An arginine projecting from a helix beside a β-sheet was the landmark of this site on the target, an integrase arm-type DNA-binding domain-containing protein from Aeromonas. The binder was a 64-residue helical miniprotein. Every structure here was computed, and every verdict on binding came from prediction rather than measurement.

Target sequence: MAKDLLSDSKIKAAKPKEKDYTLSDGEGLQLRVSVQGSKLWVFKYYRPADKTRTNMSFGSYPEVPLAKARELRQGARSLLAQGIDPKAHRDEQAQAAADQQAANSATFVVVN

Starting binder: PPPPDDFDITRAILSGDPRAFERLIRALRRAIRRSRGAPEREADNRDLLRRALAAYRRLLRRRQ

Computed backbone of the complex, before any changes:
């Protein structure tokens, strides 16, 4: 299976077109280039529960560099191997953080 | 303004603010209407809406 197909030079050379388009790195990882010129990492996969095709974003290039996007792909594929939906997992992690923040605020103390 | 994405869900959850969810839900309903005829984009927007509504309901139950 082909993977790691992109390079920083290919990504930097990618210019906006009349419509959004994608460049594939393999194993579900794609870079979406918008008509405005933004570059967003997207991971395409099948939900474990019902096998529907879906995707999740990993953030924008270059804020999320290629090496990091590949690490995130590997983490998401590892969760999928365990039957865990990576998008749902991220939502639950955000919810746990929000619950912790609410508990801290109940003490009327702001800690950075 | 750009259409909503997964990070808007995360930001709304972390904000703890029901008005952020209300704005996001309205934007998602608009995005669904604009994506008619584009099945993959419509499905993505409906997934975002389902997740936003679930998180919003969870927030409202906690705040009652």
């Amino acid at each position: 299976m082909a993977k790691d197909l992109l390079s920083d030079s290919k990504i930097k050379a990618a210019k906006p077109k009349e419509k959004d388009y994608t460049l594939s790195d393999g194993e579900g990882l794609q870079l979406r280039v918008s008509v405005q010129g933004s570059k967003l990492w997207v991971f395409k996969y099948y939900r474990p529960a019902d096998k529907t095709r879906t995707n999740m974003s990993f953030g924008s290039y270059p804020e999320v560099p290629l090496a990091k996007a590949r690490e995130l792909r590997q983490g998401a594929r590892s969760l999928l191997a365990q039957g865990i939906d990576p998008k749902a997992h991220r939502d639950e992690q955000a919810q746990a953080a929000a619950d912790q923040q609410a508990a801290n605020s109940a003490t009327f103390v702001v800690v950075n | 303004p750009p259409p909503p994405d997964d990070f808007d869900i995360t930001r709304a959850i972390l904000s703890g603010d029901p008005r952020a969810f209300e704005r996001l839900i309205r934007a998602l309903r608009r995005a669904i209407r604009r994506s008619r005829g584009a099945p993959e984009r419509e499905a993505d927007n409906r997934d975002l809406l389902r997740r936003a509504l679930a998180a919003y309901r969870r927030l409202l139950r906690r705040r009652q």

Each variant was built on the best design so far, the incumbent, and compared with it.

## Variant 1: I9G

Ile9, in the binder's first helix, only grazed the target's Asp91. Judged against the incumbent, I9G conferred greatly diminished predicted binding. No reliable pose emerged. So slight a contact hardly explained this, but glycine may have loosened the binder's own helix and packing.

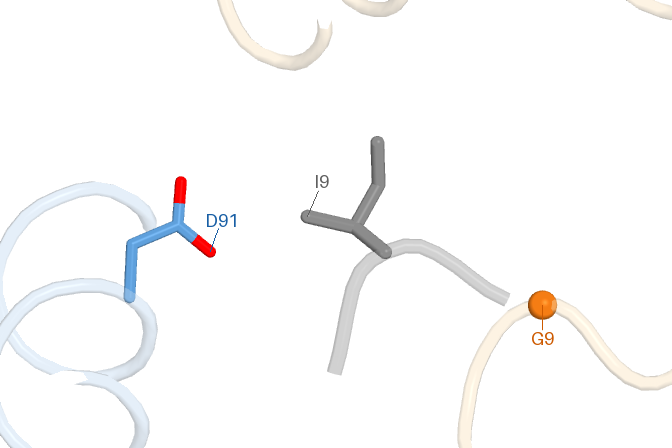
I9G laid onto the earlier pose near the target's Asp91, with the old side chain gray, the new one orange and target residues blue. Here and below, any dashes link polar atoms that lie close in one sampled model; a bond that most other predictions lack is treated as absent in the text.

## Variant 2: L14I

The binder's Leu14, also in the first helix, rested against the target's Ala94. L14I made the modelled interaction weaker. Isoleucine only brushed the target's Ala94, Ala98 and Gln101, suggesting that branching nearer the backbone fitted this flat patch less well.

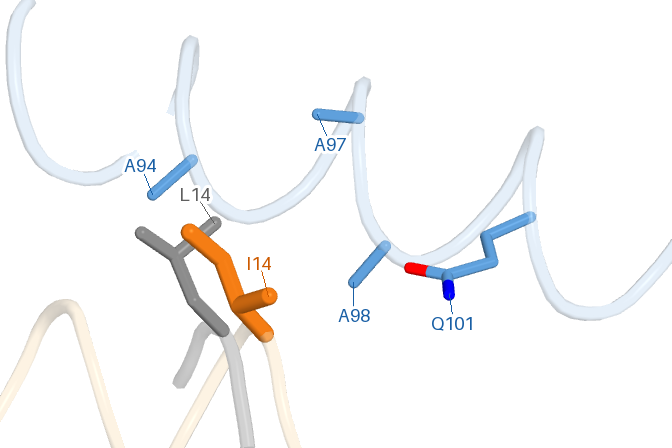
L14I with the target's Ala94, Ala97, Ala98 and Gln101.

## Variant 3: R58T

Arg58, in the binder's third helix, lay against the target's Gln95 and formed salt bridges with Glu92 and Asp99. R58T lowered predicted affinity sharply. The complex could not be modelled with confidence, probably because threonine had neither the reach nor the charge for this acidic stretch.

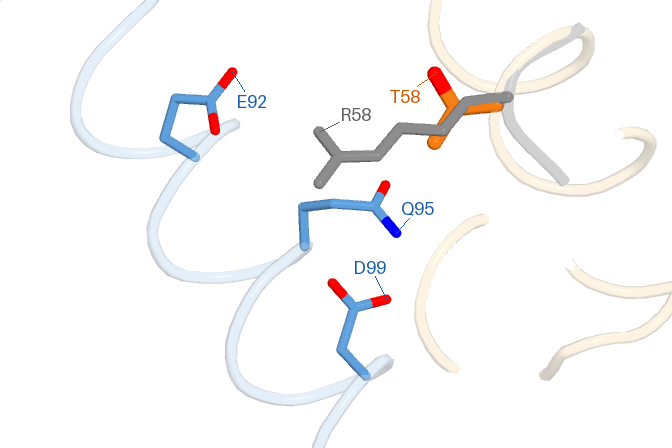
R58T laid onto the earlier pose by the target's Glu92, Gln95 and Asp99.

## Variant 4: I9Q

I9Q put a polar side chain in place of the binder's Ile9, which skimmed the target's Asp91. It conferred much poorer predicted binding, with no dependable pose. Glutamine suits helices, so the loss of hydrophobic packing seemed the likelier cause shared with glycine.

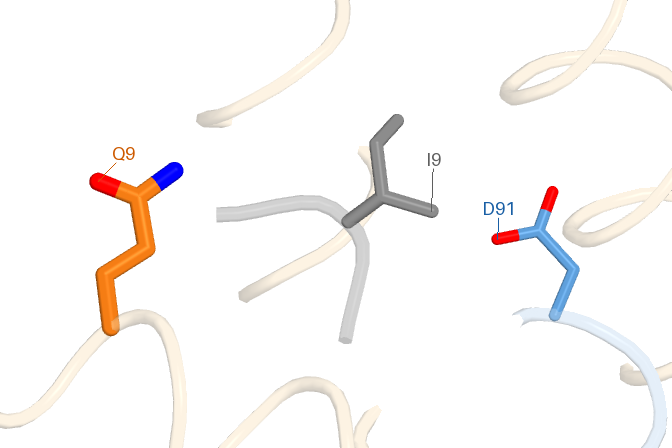
I9Q laid onto the earlier pose near the target's Asp91.

## Variant 5: I13R

The binder's Ile13 packed against Ala94 and Gln95 on the target's helix. Relative to the incumbent, I13R made the computed interaction far weaker. No convincing placement was found. A long, charged side chain presumably sat badly where a compact, nonpolar one had lain.

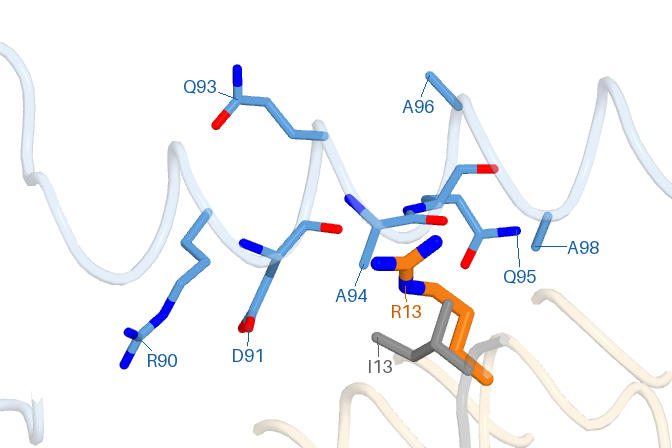
I13R laid onto the earlier pose along the target's helix, including Arg90, Ala94 and Gln95.

## Variant 6: G16N

Gly16, in the loop after the binder's first helix, had no consistent contact with the target. G16N raised predicted affinity and became the incumbent. Asn16 lay against the target's Ala98 and hydrogen-bonded to its backbone. Extending the interface along this helix apparently outweighed losing the salt bridge from the binder's Arg58 to the target's Glu92.

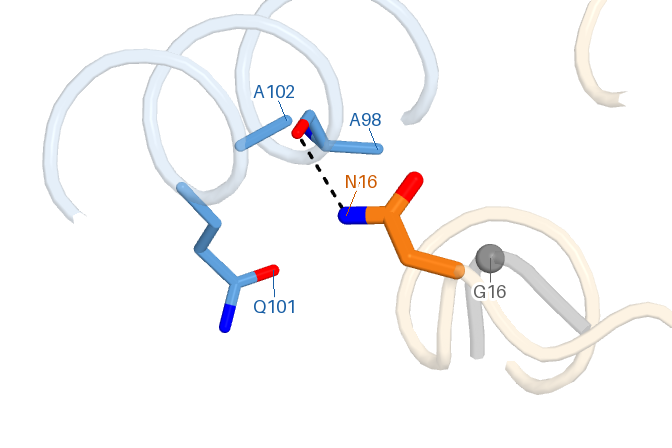
G16N beside the target's Ala98, Gln101 and Ala102.

## Variant 7: T10E

Thr10, in the binder's first helix, lightly touched the target's Arg90 and Ala94. T10E conferred diminished predicted binding. Glutamate packed against Arg90 without forming a salt bridge. The binder's Asp5 and Phe7 gained packing on the target's Ser57 and Arg90, respectively, but its Asn16 lost hold of Ala98. The larger side chain may have shifted the helix.

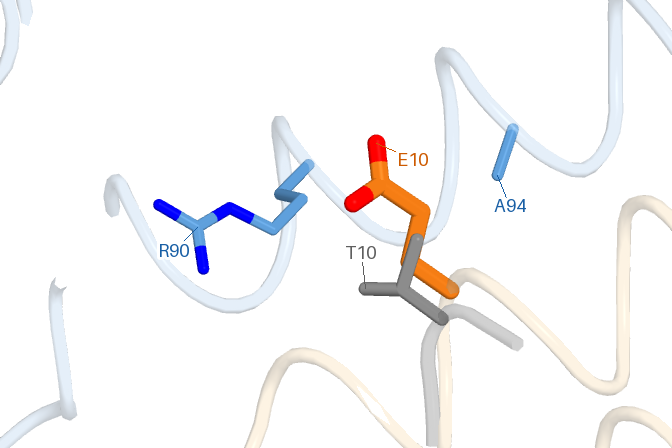
T10E with the target's Arg90 and Ala94.

## Variant 8: D6N

Asp6, early in the binder's first helix, hydrogen-bonded to the backbone of the target's strand residue Ser57. D6N made the modelled interaction much weaker. Asparagine kept that bond and also bonded to Ser57 through its own backbone, so the contacts did not explain the drop. The negative charge may have mattered near the target's Lys87 and Arg90.

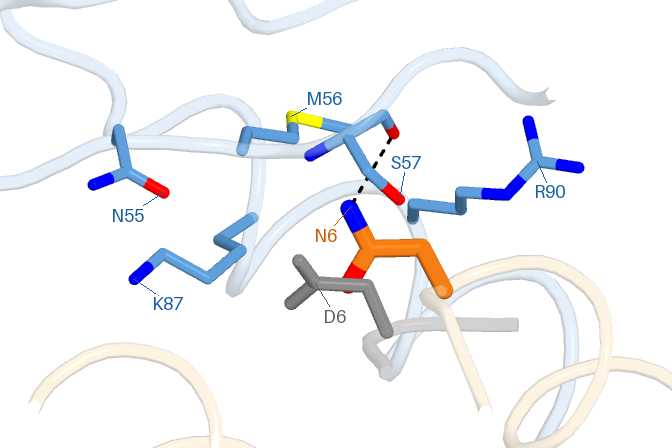
D6N with the target's Asn55, Met56, Ser57, Lys87 and Arg90.

## Variant 9: F7N

The binder's neighboring Phe7 lay against Phe58 and Gly59 of the same target strand. With the incumbent as the baseline, F7N raised predicted affinity, and it was carried forward. Asn7 hydrogen-bonded to the target's Arg90, and the binder's Thr10 now did too. Small polar groups evidently served this arginine better than an aromatic ring beside it.

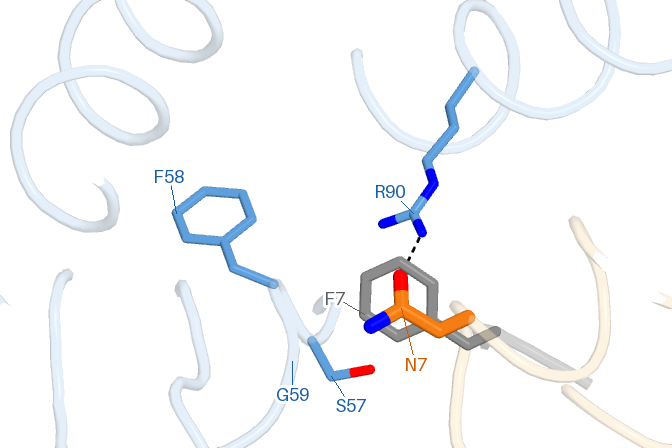
F7N among the target's Ser57, Phe58, Gly59 and Arg90.

## Variant 10: T10V

T10V swapped a methyl for the hydroxyl of the binder's Thr10, now hydrogen-bonded to the target's Arg90. It conferred greatly diminished predicted binding. Valine merely packed against Arg90, and the binder's Asn7 lost its bond to that arginine too. Since valine and threonine are similar in shape, the hydroxyl probably held this polar network together.

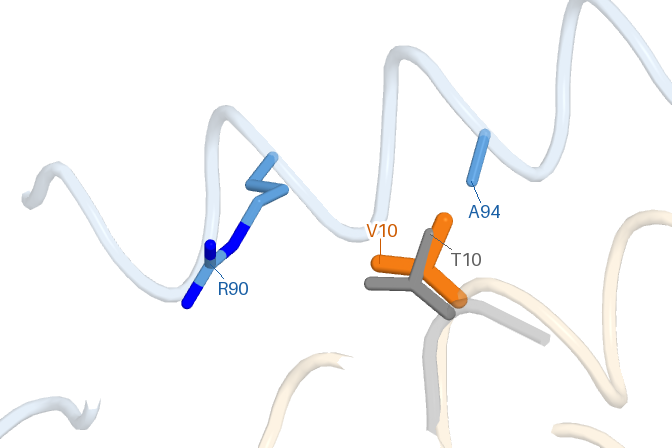
T10V with the target's Arg90 and Ala94.

## Variant 11: D5S/I9V/L59F

In the binder, loop residue Asp5 brushed the target's Leu40 and Ser57, Ile9 grazed its Asp91, and third-helix Leu59 made no lasting target contact. D5S/I9V/L59F made the computed interaction stronger and became the incumbent.

Ser5 lightly touched the same residues plus the target's Gly59, Val9 still grazed Asp91, and Phe59 stayed off the interface. Elsewhere, the binder's Pro3 settled against the target's Ser38, its Arg41 against Arg32, and its Asn7 bonded to the backbone of Phe58. The salt bridge from the binder's Asp47 to the target's Arg47 disappeared. The binder may have seated better on the sheet, but no single mutation could be credited.

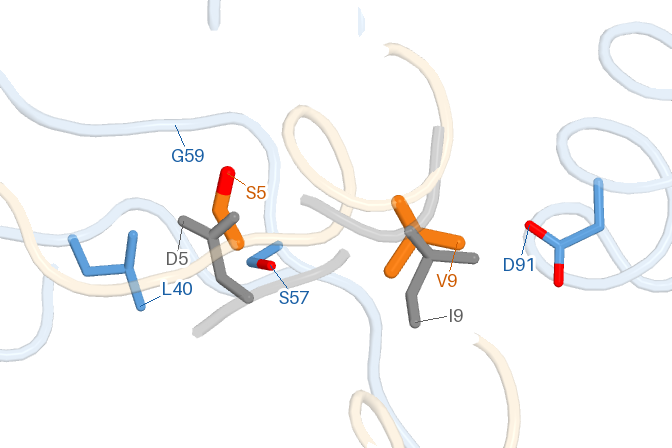
D5S and I9V with the target's Leu40, Ser57, Gly59 and Asp91.

## Variant 12: D44S

Asp44, in the binder's third helix, formed a salt bridge with the target's Arg32 and a hydrogen bond with Asn55. D44S lowered predicted affinity. Serine hydrogen-bonded to both, which pointed to the missing charge as the cost.

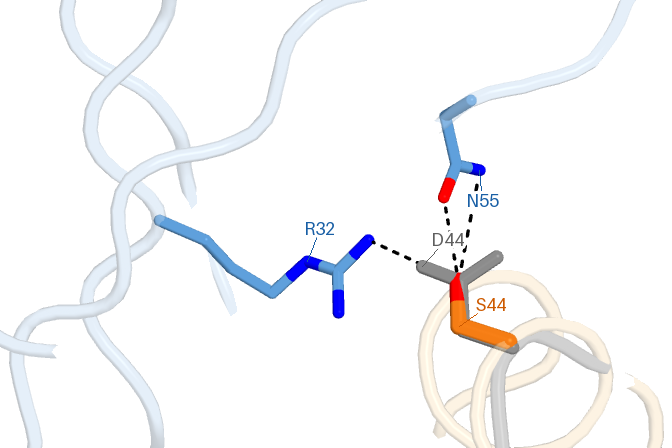
D44S with the target's Arg32 and Asn55.

## Variant 13: V9L

The binder's Val9 made only glancing contact with the target's Asp91. Judged against the incumbent, V9L conferred diminished predicted binding. Leucine touched Asp91 just as lightly, but the binder's Asn16 lost its bond to the backbone of the target's Ala98. Position 9 seemed to need β-branching as well as hydrophobicity, perhaps to position the helix.

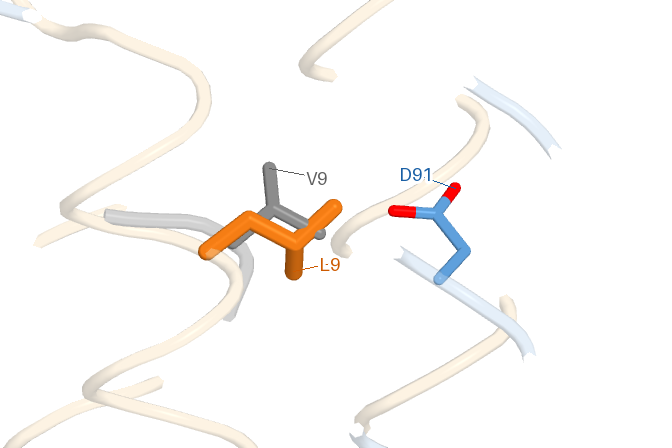
V9L near the target's Asp91.

## Variant 14: S5L

The binder's Ser5 skimmed the target's Leu40, Ser57 and Gly59. S5L made the modelled interaction far weaker. Leucine packed against Leu40, and the binder's Arg62 gained contacts with the target's Gln95 and Asp99. However, the binder's Pro3 left Ser38, and its Asn7 lost its bonds to Phe58 and Arg90. The hydrophobic bulk probably displaced this end of the binder.

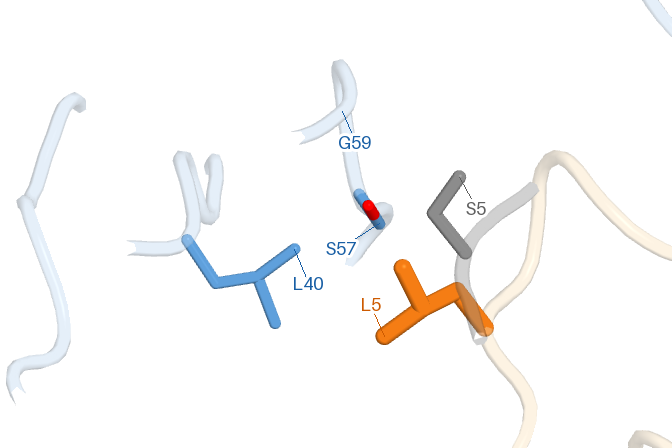
S5L with the target's Leu40, Ser57 and Gly59.

## Variant 15: A38E

Ala38, in the loop before the binder's third helix, just reached the target's Asp20. A38E lowered predicted affinity steeply. Glutamate made no steady target contact, while the binder's Arg62 gained a hydrogen bond to the target's Gln95. Repulsion from Asp20 was plausible, though the contacts did not account for so large a drop.

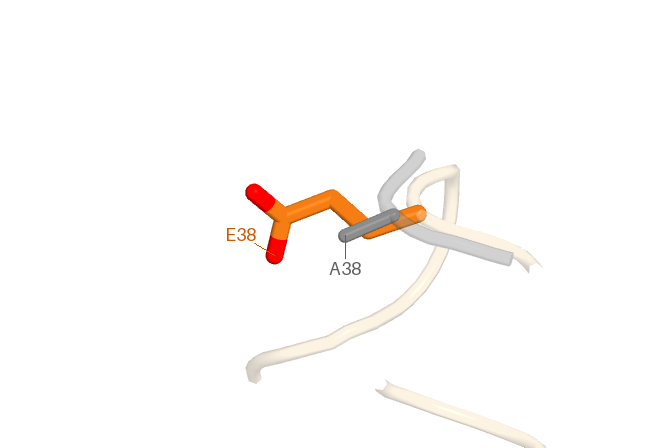
A38E with the old binder laid onto the new pose, and no target residue close enough to draw.

## Variant 16: T10Y

T10Y put an aromatic ring in place of the binder's Thr10, which hydrogen-bonded to the target's Arg90. It conferred diminished predicted binding. Tyrosine packed against Arg90 and Ala94 without that bond, its hydroxyl presumably too far out to stand in for threonine's.

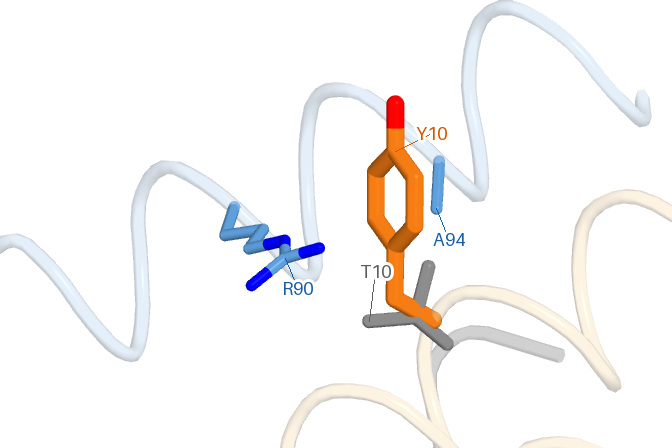
T10Y with the target's Arg90 and Ala94.

## What the target asked of a binder

The best design was variant 11, carrying D5S/F7N/I9V/G16N/L59F. Its predicted binding was far better than the starting binder's, and its interface was modelled with confidence.

Final binder: PPPPSDNDVTRAILSNDPRAFERLIRALRRAIRRSRGAPEREADNRDLLRRALAAYRRFLRRRQ

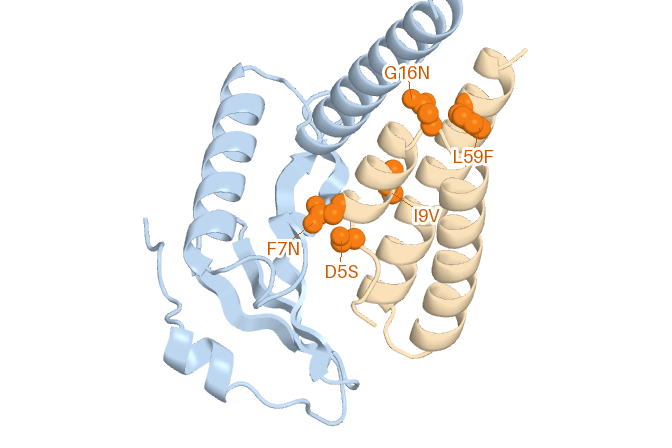
The final complex, with the target pale blue, the binder pale orange and side chains that differ from the start as orange spheres.

The predictions favored small hydrogen-bonding side chains around the target's Arg90, namely the binder's Asn7 and Thr10, with Asp6 against the target's Ser57. Along the target's helix, they favored the binder's Ile13 and Leu14 on Ala94 and its Asn16 at the backbone of Ala98. Binder position 9 did best with isoleucine or valine.

The binder's third helix supplied complementary charges, with Asp44 facing the target's Arg32 and Arg58 facing Asp99. Other modelled salt bridges went untested: the binder's Glu40, Arg41, Asp47, Arg51 and Arg62 paired with the target's Lys44, Asp20, Lys87, Asp91 and Asp99, respectively.

On the binder, the predictions argued against removing the charge at 6, 44 or 58, and against leucine at 5, arginine at 13, isoleucine at 14 or glutamate at 38. They also disfavored glycine, glutamine or leucine at 9, and trading Thr10's hydrogen bond for extra packing.